The target is TsaE, a tRNA threonylcarbamoyladenosine biosynthesis protein from Mesomycoplasma, and the starting design is a 93-residue minibinder that meets it with two helices. All structures and outcomes here are computed from models of the interface, not measured.

Target sequence: MEQELKFIFSLNEINKIVNQIFKFDWQFLLLSGELGVGKTTLVKEIAKKLNIKETVNSPTFNLMKVYDNLIHIDAYKLSGDLEEFEDFFDDKKVIIEWAENIILNTEAKIIKLEILFTDNLDKRIYKIKKVN

Starting design: SRLKEEIAFLQALLQFLFRQHMAYIREGNRVMEAIKEEEAKGERTRKLMMLEAEFAPLRQVINDLEDAAVAVAIEIKRKEEELWREEGGGPSQ

The predicted pose of the binder on its target:
């Protein structure tokens, strides 16, 4: 139903995909893509736009990291849904890496973003769509 | 010019970072697949714990290399724009 937007950006154009993400109204950003494709790097750039001063690193085996107005979740080791965590989401934006591993059932606004390698190591494909 | 030399160095650095990044991704994927196989056994074995301990630093290096590649790519663009201005991209004075 919702149309998927596709962008091809070079590594030095990461601010452009951040700008596209913020054109959507969202609480949840679901990131998927292969190891090393740039998911965590993108989260760091989004955090800069949200004025988060803390160093942003992947939560990996800690599962979740909470900042002032952002929750960063690594679903690498997760499965099922996140219903048990809904009390922690509050009004914060939530970014979930490895989101293909979990199911998110919520009335909140969701966008999905998939990052793909190309044959050119300096370029990535970004596919973004609204889910809710 | 000095600017051209700086750009050439950064381009070489970026290619080096791409090679290192690809190598660490291959290793990370191998370890990740081994973890999935061990997890399929349904219990936390000592082998699984050792694989997880191996994967964490690999994942960190992979992320650091991506961050570095992005930063270097941005710096190349900034210097290329500066070079364009020096070579007459703006008004002649």
């Amino acid at each position: 139903m919702e149309q998927e937007l596709k962008f091809i950006f070079s590594l030095n154009e990461i601010n452009k995909i951040v700008n596209q993400i913020f054109k959507f109204d969202w609480q949840f950003l679901l990131l998927s893509g292969e190891l090393g494709v740039g998911k965590t790097t993108l989260v760091k750039e989004i955090a800069k736009k949200l004025n988060i001063k803390e160093t942003v690193n992947s939560p990996t085996f800690n599962l979740m990291k909470v900042y002032d107005n952002l929750i960063h979740i690594d679903a690498y080791k997760l499965s099922g849904d996140l219903e048990e965590f809904e009390d922690f989401f509050d009004d914060k934006k939530v970014i979930i890496e490895w989101a293909e591993n979990i199911i998110l059932n919520t009335e909140a606004k969701i966008i999905k973003l998939e990052i793909l390698f190309t044959d050119n190591l300096d370029k990535r494909i970004y596919k973004i769509k609204k889910v809710n | 010019s000095r600017l051209k030399e700086e750009i050439a160095f950064l381009q070489a650095l970026l290619q080096f970072l791409f090679r290192q990044h690809m190598a660490y991704i291959r290793e990370g994927n191998r370890v990740m697949e081994a973890i999935k196989e061990e997890e399929a056994k349904g219990e936390r074995t000592r082998k699984l714990m050792m694989l997880e301990a191996e994967f964490a630093p690999l994942r960190q290096v992979i992320n650091d290399l991506e961050d570095a590649a992005v930063a270097v790519a941005i710096e190349i663009k900034r210097k290329e724009e500066e070079l364009w201005r020096e070579e007459g991209g703006g008004p002649s004075q």

On the binder's first helix, F18 rests against target L11, L121 and D122, H21 hydrogen-bonds to the backbone of target G36, and M32 lies on target Y76. On the second, F55 and I62 cover target L35, while E52, R59, E66 and D67 form salt bridges with target K77, D74, R124 and K44, respectively. Each mutant carries replacements in the binder and is compared with the reference, the best design so far, which is initially this one.

Against the target, the N29L and I62K mutant is predicted to perform far worse than the reference. Binder N29 only grazes target L35, while I62 packs against it. The mutant cannot be placed reliably, so its contacts are unknown. Putting a charged lysine against a leucine is plausibly costly, but the replacements are not tested separately.

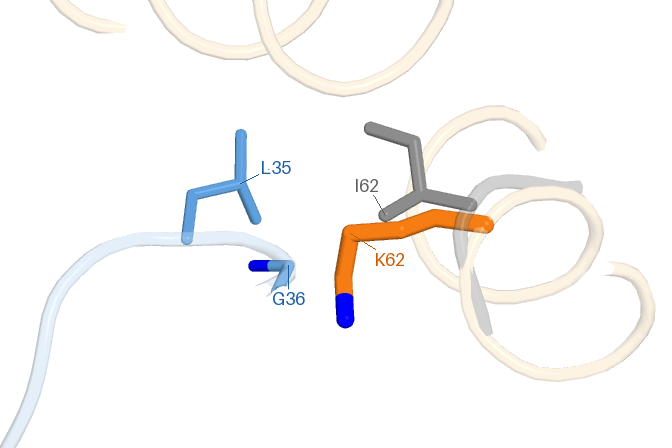
I62K, overlaid on the earlier design's pose near target L35 and G36, with the old side chain gray, the new one orange and target residues blue. Each close-up shows one of several predicted models, with close polar atoms joined by dashes; a bond that most other predictions lack is treated as absent in the text.

Here N29K with N63D raises predicted binding. In the first helix, the lysine turns a marginal contact into a salt bridge with target E34. In the second, N63 only brushes target T40, T41 and S58, whereas D63 settles against T40. Binder R59 also gains a hydrogen bond to target S58. Either replacement could supply the benefit, and both enter the new reference.

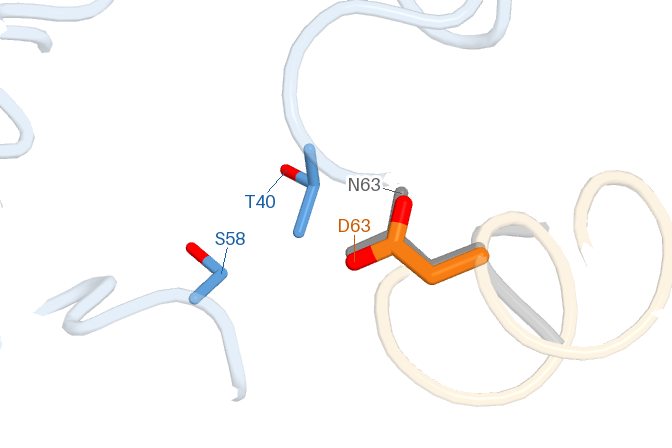
N63D beside target T40 and S58.

Next come F18K and M32L, and the computed verdict is a large loss. Binder K18 forms a salt bridge with target D122 but leaves L11, while L32 keeps target Y76 and lets go of L35 and W98. The new charge pair does not rescue the mutant, perhaps because lysine suits the partly hydrophobic surroundings poorly.

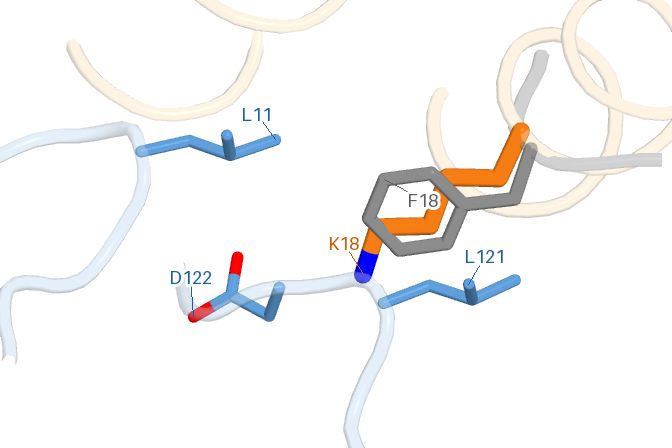
F18K among target L11, L121 and D122.

F18L and H21Y together likely make a far poorer binder than the reference. They alter neighboring turns of the first helix, where F18 covers the patch around target L121 and H21 bonds to the backbone of target G36. Tyrosine may be too long to reproduce that bond, but no dependable pose emerges to check this.

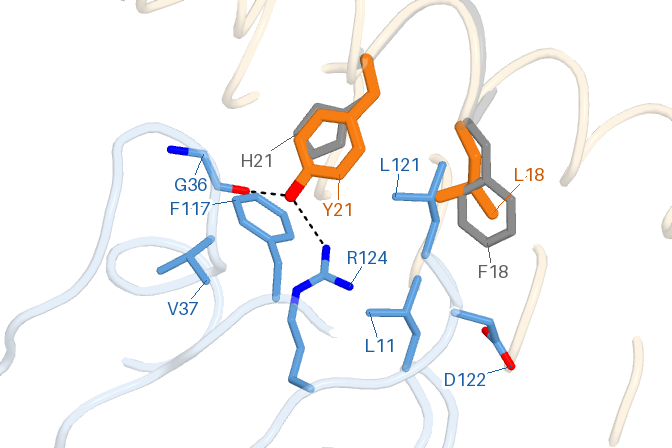
H21Y and F18L with nearby target residues, including L11, G36, L121 and D122.

The F18W and D67N form is also expected to perform far worse than the reference. Tryptophan adds bulk at the same patch, and asparagine removes the charge that pairs binder D67 with target K44, beside its hydrogen bond to target T41. The pose is again uncertain, leaving crowding and the lost charge as possible causes.

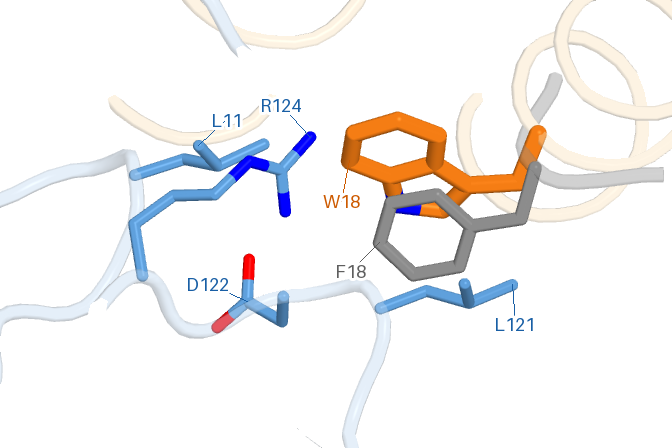
F18W near target L11, L121, D122 and R124.

Combining I25T with M32L lowers modelled binding. Binder I25 lies against target G36, but the smaller, polar threonine only skims G36 and L35. L32 again retains just target Y76, suggesting that leucine lacks methionine's flexible reach. Binder F55 picks up target T60, without making up the difference. This milder decline hints that F18K contributes to the larger one seen earlier with M32L.

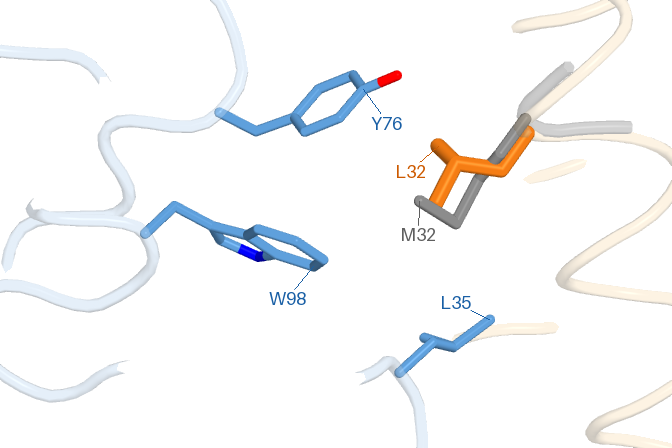
M32L beside target L35, Y76 and W98.

For F18L with E66V, the prediction is a large loss. Binder L18 holds only target L121. In the second helix, V66 keeps target T41 but gives up glutamate's contact with G38 and its salt bridge with R124. Elsewhere, binder I25 gains target F117 and M32 loses target W98. Both new side chains cover less of the target, though their shares of the loss are unclear.

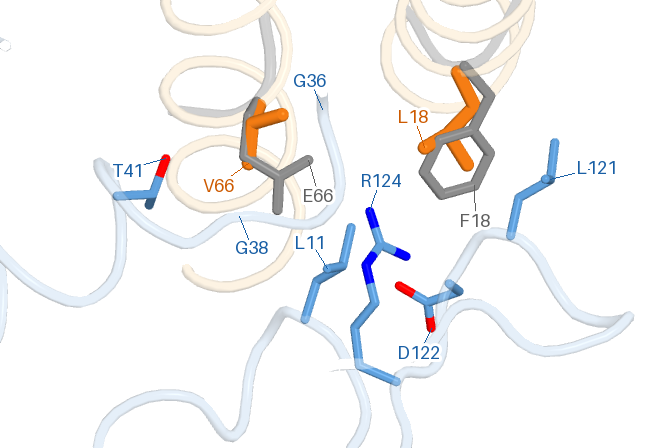
E66V and F18L with target residues including L11, G38, T41, L121 and R124.

H21R alone likely gives a poorer binder than the reference. Arginine preserves the hydrogen bond to the backbone of target G36, but loses histidine's packing there and brings a positive charge close to target R124. Repulsion and a looser fit are reasonable explanations: keeping a hydrogen bond need not preserve everything a residue does.

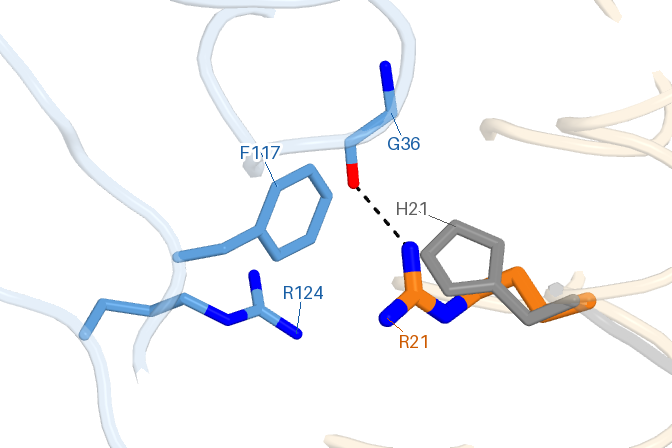
H21R near target G36, F117 and R124.

The I35L form is predicted to perform on a par with the reference. Binder I35, in the first helix, has no consistent contact with the target, and leucine only just reaches target F61. Such a conservative change at the edge appears to matter little, and it is not retained.

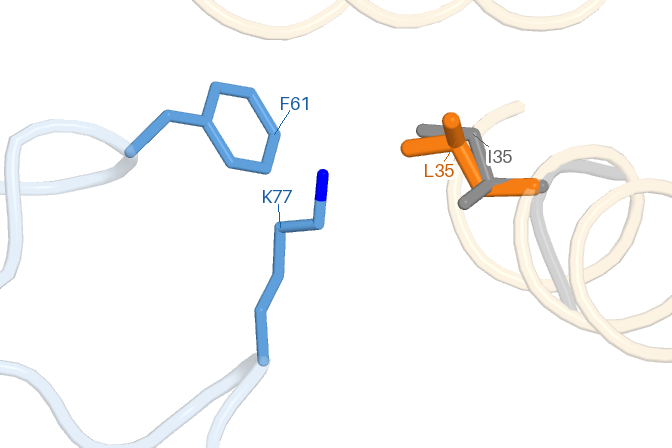
I35L near target F61 and K77.

Here E52T with I62L lowers computed binding. Binder T52 still touches target F61 but cannot make glutamate's salt bridge with K77, while L62 packs against target L35 as isoleucine does. Binder I25 gains target F117, and M32 loses target W98. The missing charge pair is the most visible suspect, although the change of shape at position 62 may also count.

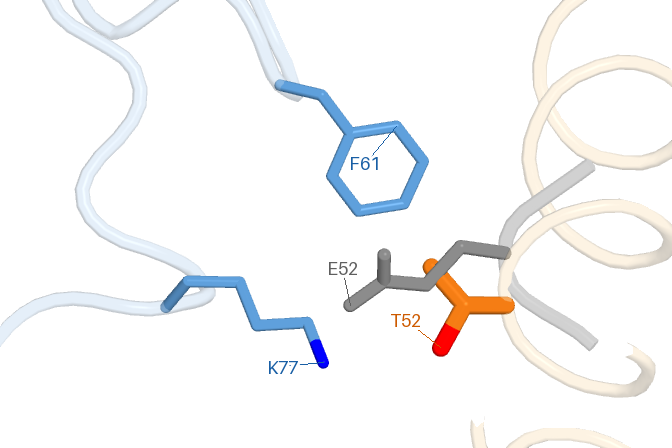
E52T beside target F61 and K77.

With I62F and E66I, the modelled verdict is a large loss. These positions lie a turn apart on the second helix, facing target L35 and the G38, T41 and R124 region, respectively. No trustworthy pose is obtained. Phenylalanine may crowd L35, and isoleucine, which like valine branches close to the backbone, may fit position 66 badly.

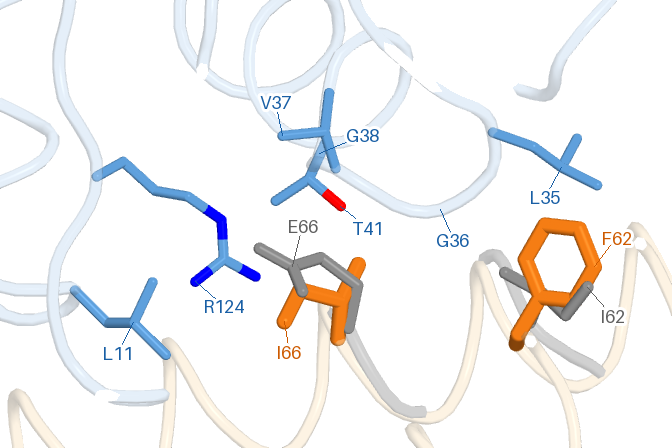
E66I and I62F with target residues including L35, G38, T41 and R124.

E39D and F55V in the binder likely leave it weaker than the reference. Aspartate keeps the charge of E39, in the first helix, but is one carbon shorter and loses the salt bridge with target K77. V55 keeps target F61 but no longer reaches L35. Both replacements shorten a side chain, and reduced reach could explain the result.

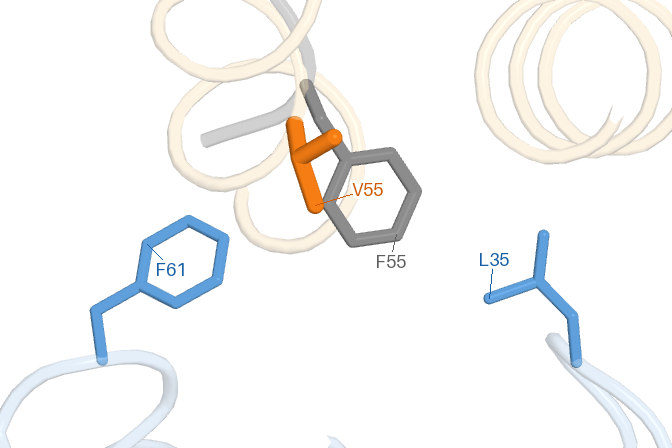
F55V near target L35 and F61.

Against the target, the E66L and I74R form is predicted to outperform the reference. Binder L66 trades contacts with target G38, T41 and R124 for hydrophobic packing against L11. Farther along the helix, R74 stays on target N12 and adds a salt bridge with E45, although it also approaches the positive K48. Binder D63 loses target T40, and binder A73 and K77 lose target N12. The new contacts seem to outweigh these losses, so the bridge to R124 is dispensable in this combination. Both replacements pass into the reference.

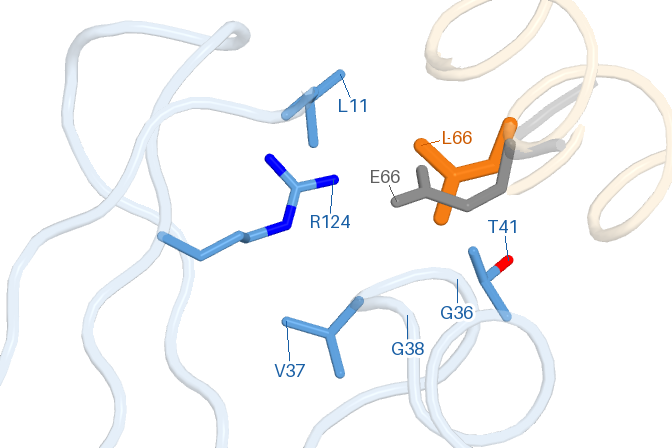
E66L among target residues including L11, G38, T41 and R124.

Pairing I25M with F55I sharply lowers expected binding. Binder M25 touches target G36 and F117 just as isoleucine does, but I55 loses target L35 and finds no steady partner. Binder R59 also loses a salt bridge that it makes with target E97 in the reference, while D63 and A73 regain target T40 and N12. The contacts point toward position 55, without clearing M25.

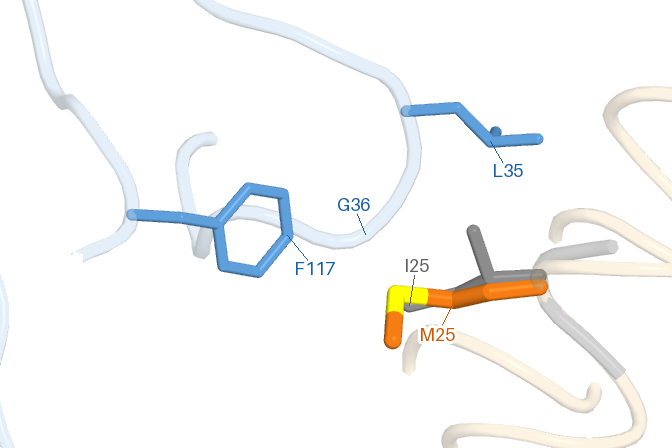
I25M beside target L35, G36 and F117.

For F18I with F55L, the computed verdict is neutral, and the reference stands. Binder I18 keeps only target L121, and L55 moves from target L35 to Y76. Binder A73 regains target N12, while R59 loses target E97. Leucine may suit position 55 better than valine or isoleucine because it branches farther from the helix backbone. The contacts do not explain why mutants with I18 and L18 fare so differently, and their accompanying replacements and backgrounds differ too.

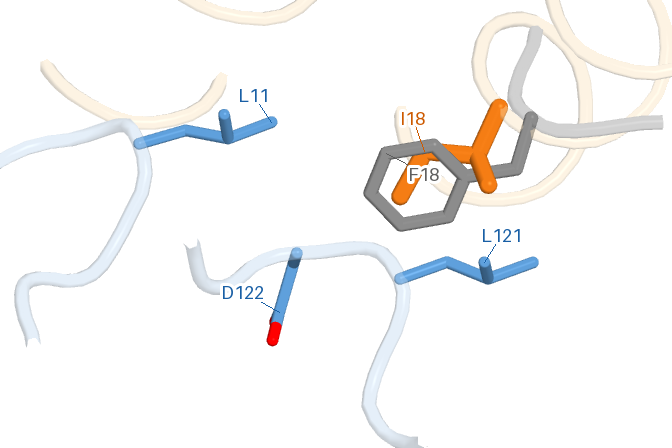
F18I near target L11, L121 and D122.

F18I with L66F likely gives a binder on par with the reference, which is kept. Binder I18 again touches only target L121, while the larger F66 spans target L11, G38 and T41. Binder F55 gains target F61 and A73 gains target N12, but V70 loses target L11. Wider coverage at position 66 may offset narrower coverage at 18, or both changes may simply be tolerated.

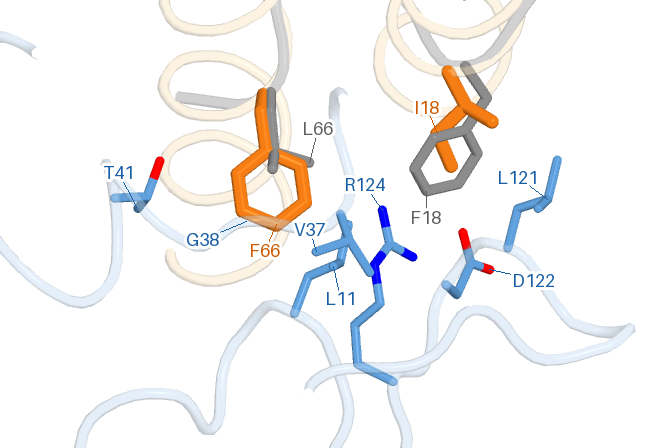
L66F and F18I with target residues including L11, G38, T41, L121 and D122.

The Q20L form is predicted to perform better than the reference and takes its place. Neither glutamine nor leucine at this first-helix position makes a steady contact with the target, so the contacts do not explain the gain. Leucine might stabilize the binder's own helical structure, but that is conjecture.

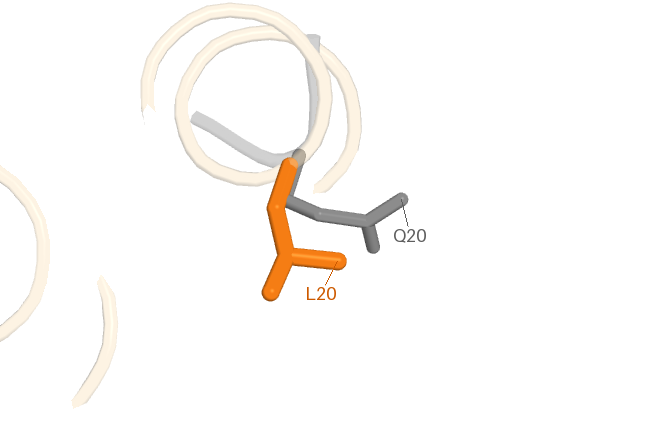
Q20L, with no target residue close enough to be drawn.

The best design overall carries Q20L, N29K, N63D, E66L and I74R. It is predicted to bind far better than the starting design, with a confidently modelled interface.

Final design: SRLKEEIAFLQALLQFLFRLHMAYIREGKRVMEAIKEEEAKGERTRKLMMLEAEFAPLRQVIDDLLDAAVAVAREIKRKEEELWREEGGGPSQ

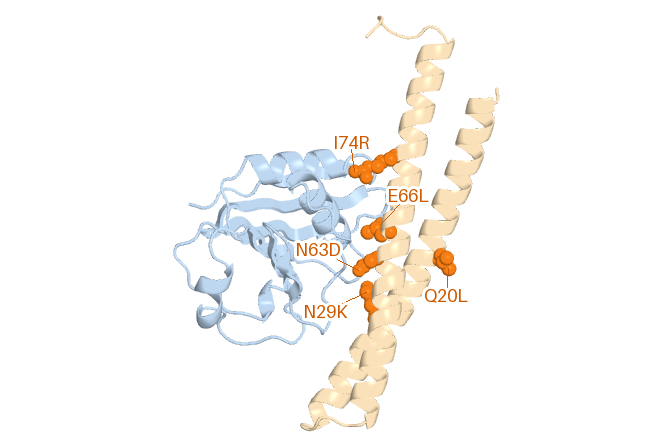
The whole final complex, with the target pale blue, the binder pale orange and side chains that differ from the start as orange spheres.

For this target, the predictions favor hydrophobic cover over two patches. Binder F18, M22, L66 and V70 cover the one formed by target L11 and L121, while binder M32, F55 and I62 cover the one around target L35 and Y76. Between them, binder H21 and I25 fit against target G36. Isoleucine at 18 is tolerated alongside either leucine at 55 or phenylalanine at 66, and leucine is favored at 20, away from the contacts.

Around this core, the models favor complementary charges with enough reach: binder K29 for target E34, E39 and E52 for target K77, R59 for target D74 and E97, D67 for target K44, and R74 for target E45, with binder D63 resting on target T40.

The clearest thing to avoid is arginine at binder position 21, near target R124. Other cautions come from paired replacements and are less certain. The predictions disfavor valine or isoleucine at 55 and 66, lysine, leucine or tryptophan at 18, and the tested departures from isoleucine at 25 and 62. They also disfavor shortening M32, or the glutamates that reach target K77.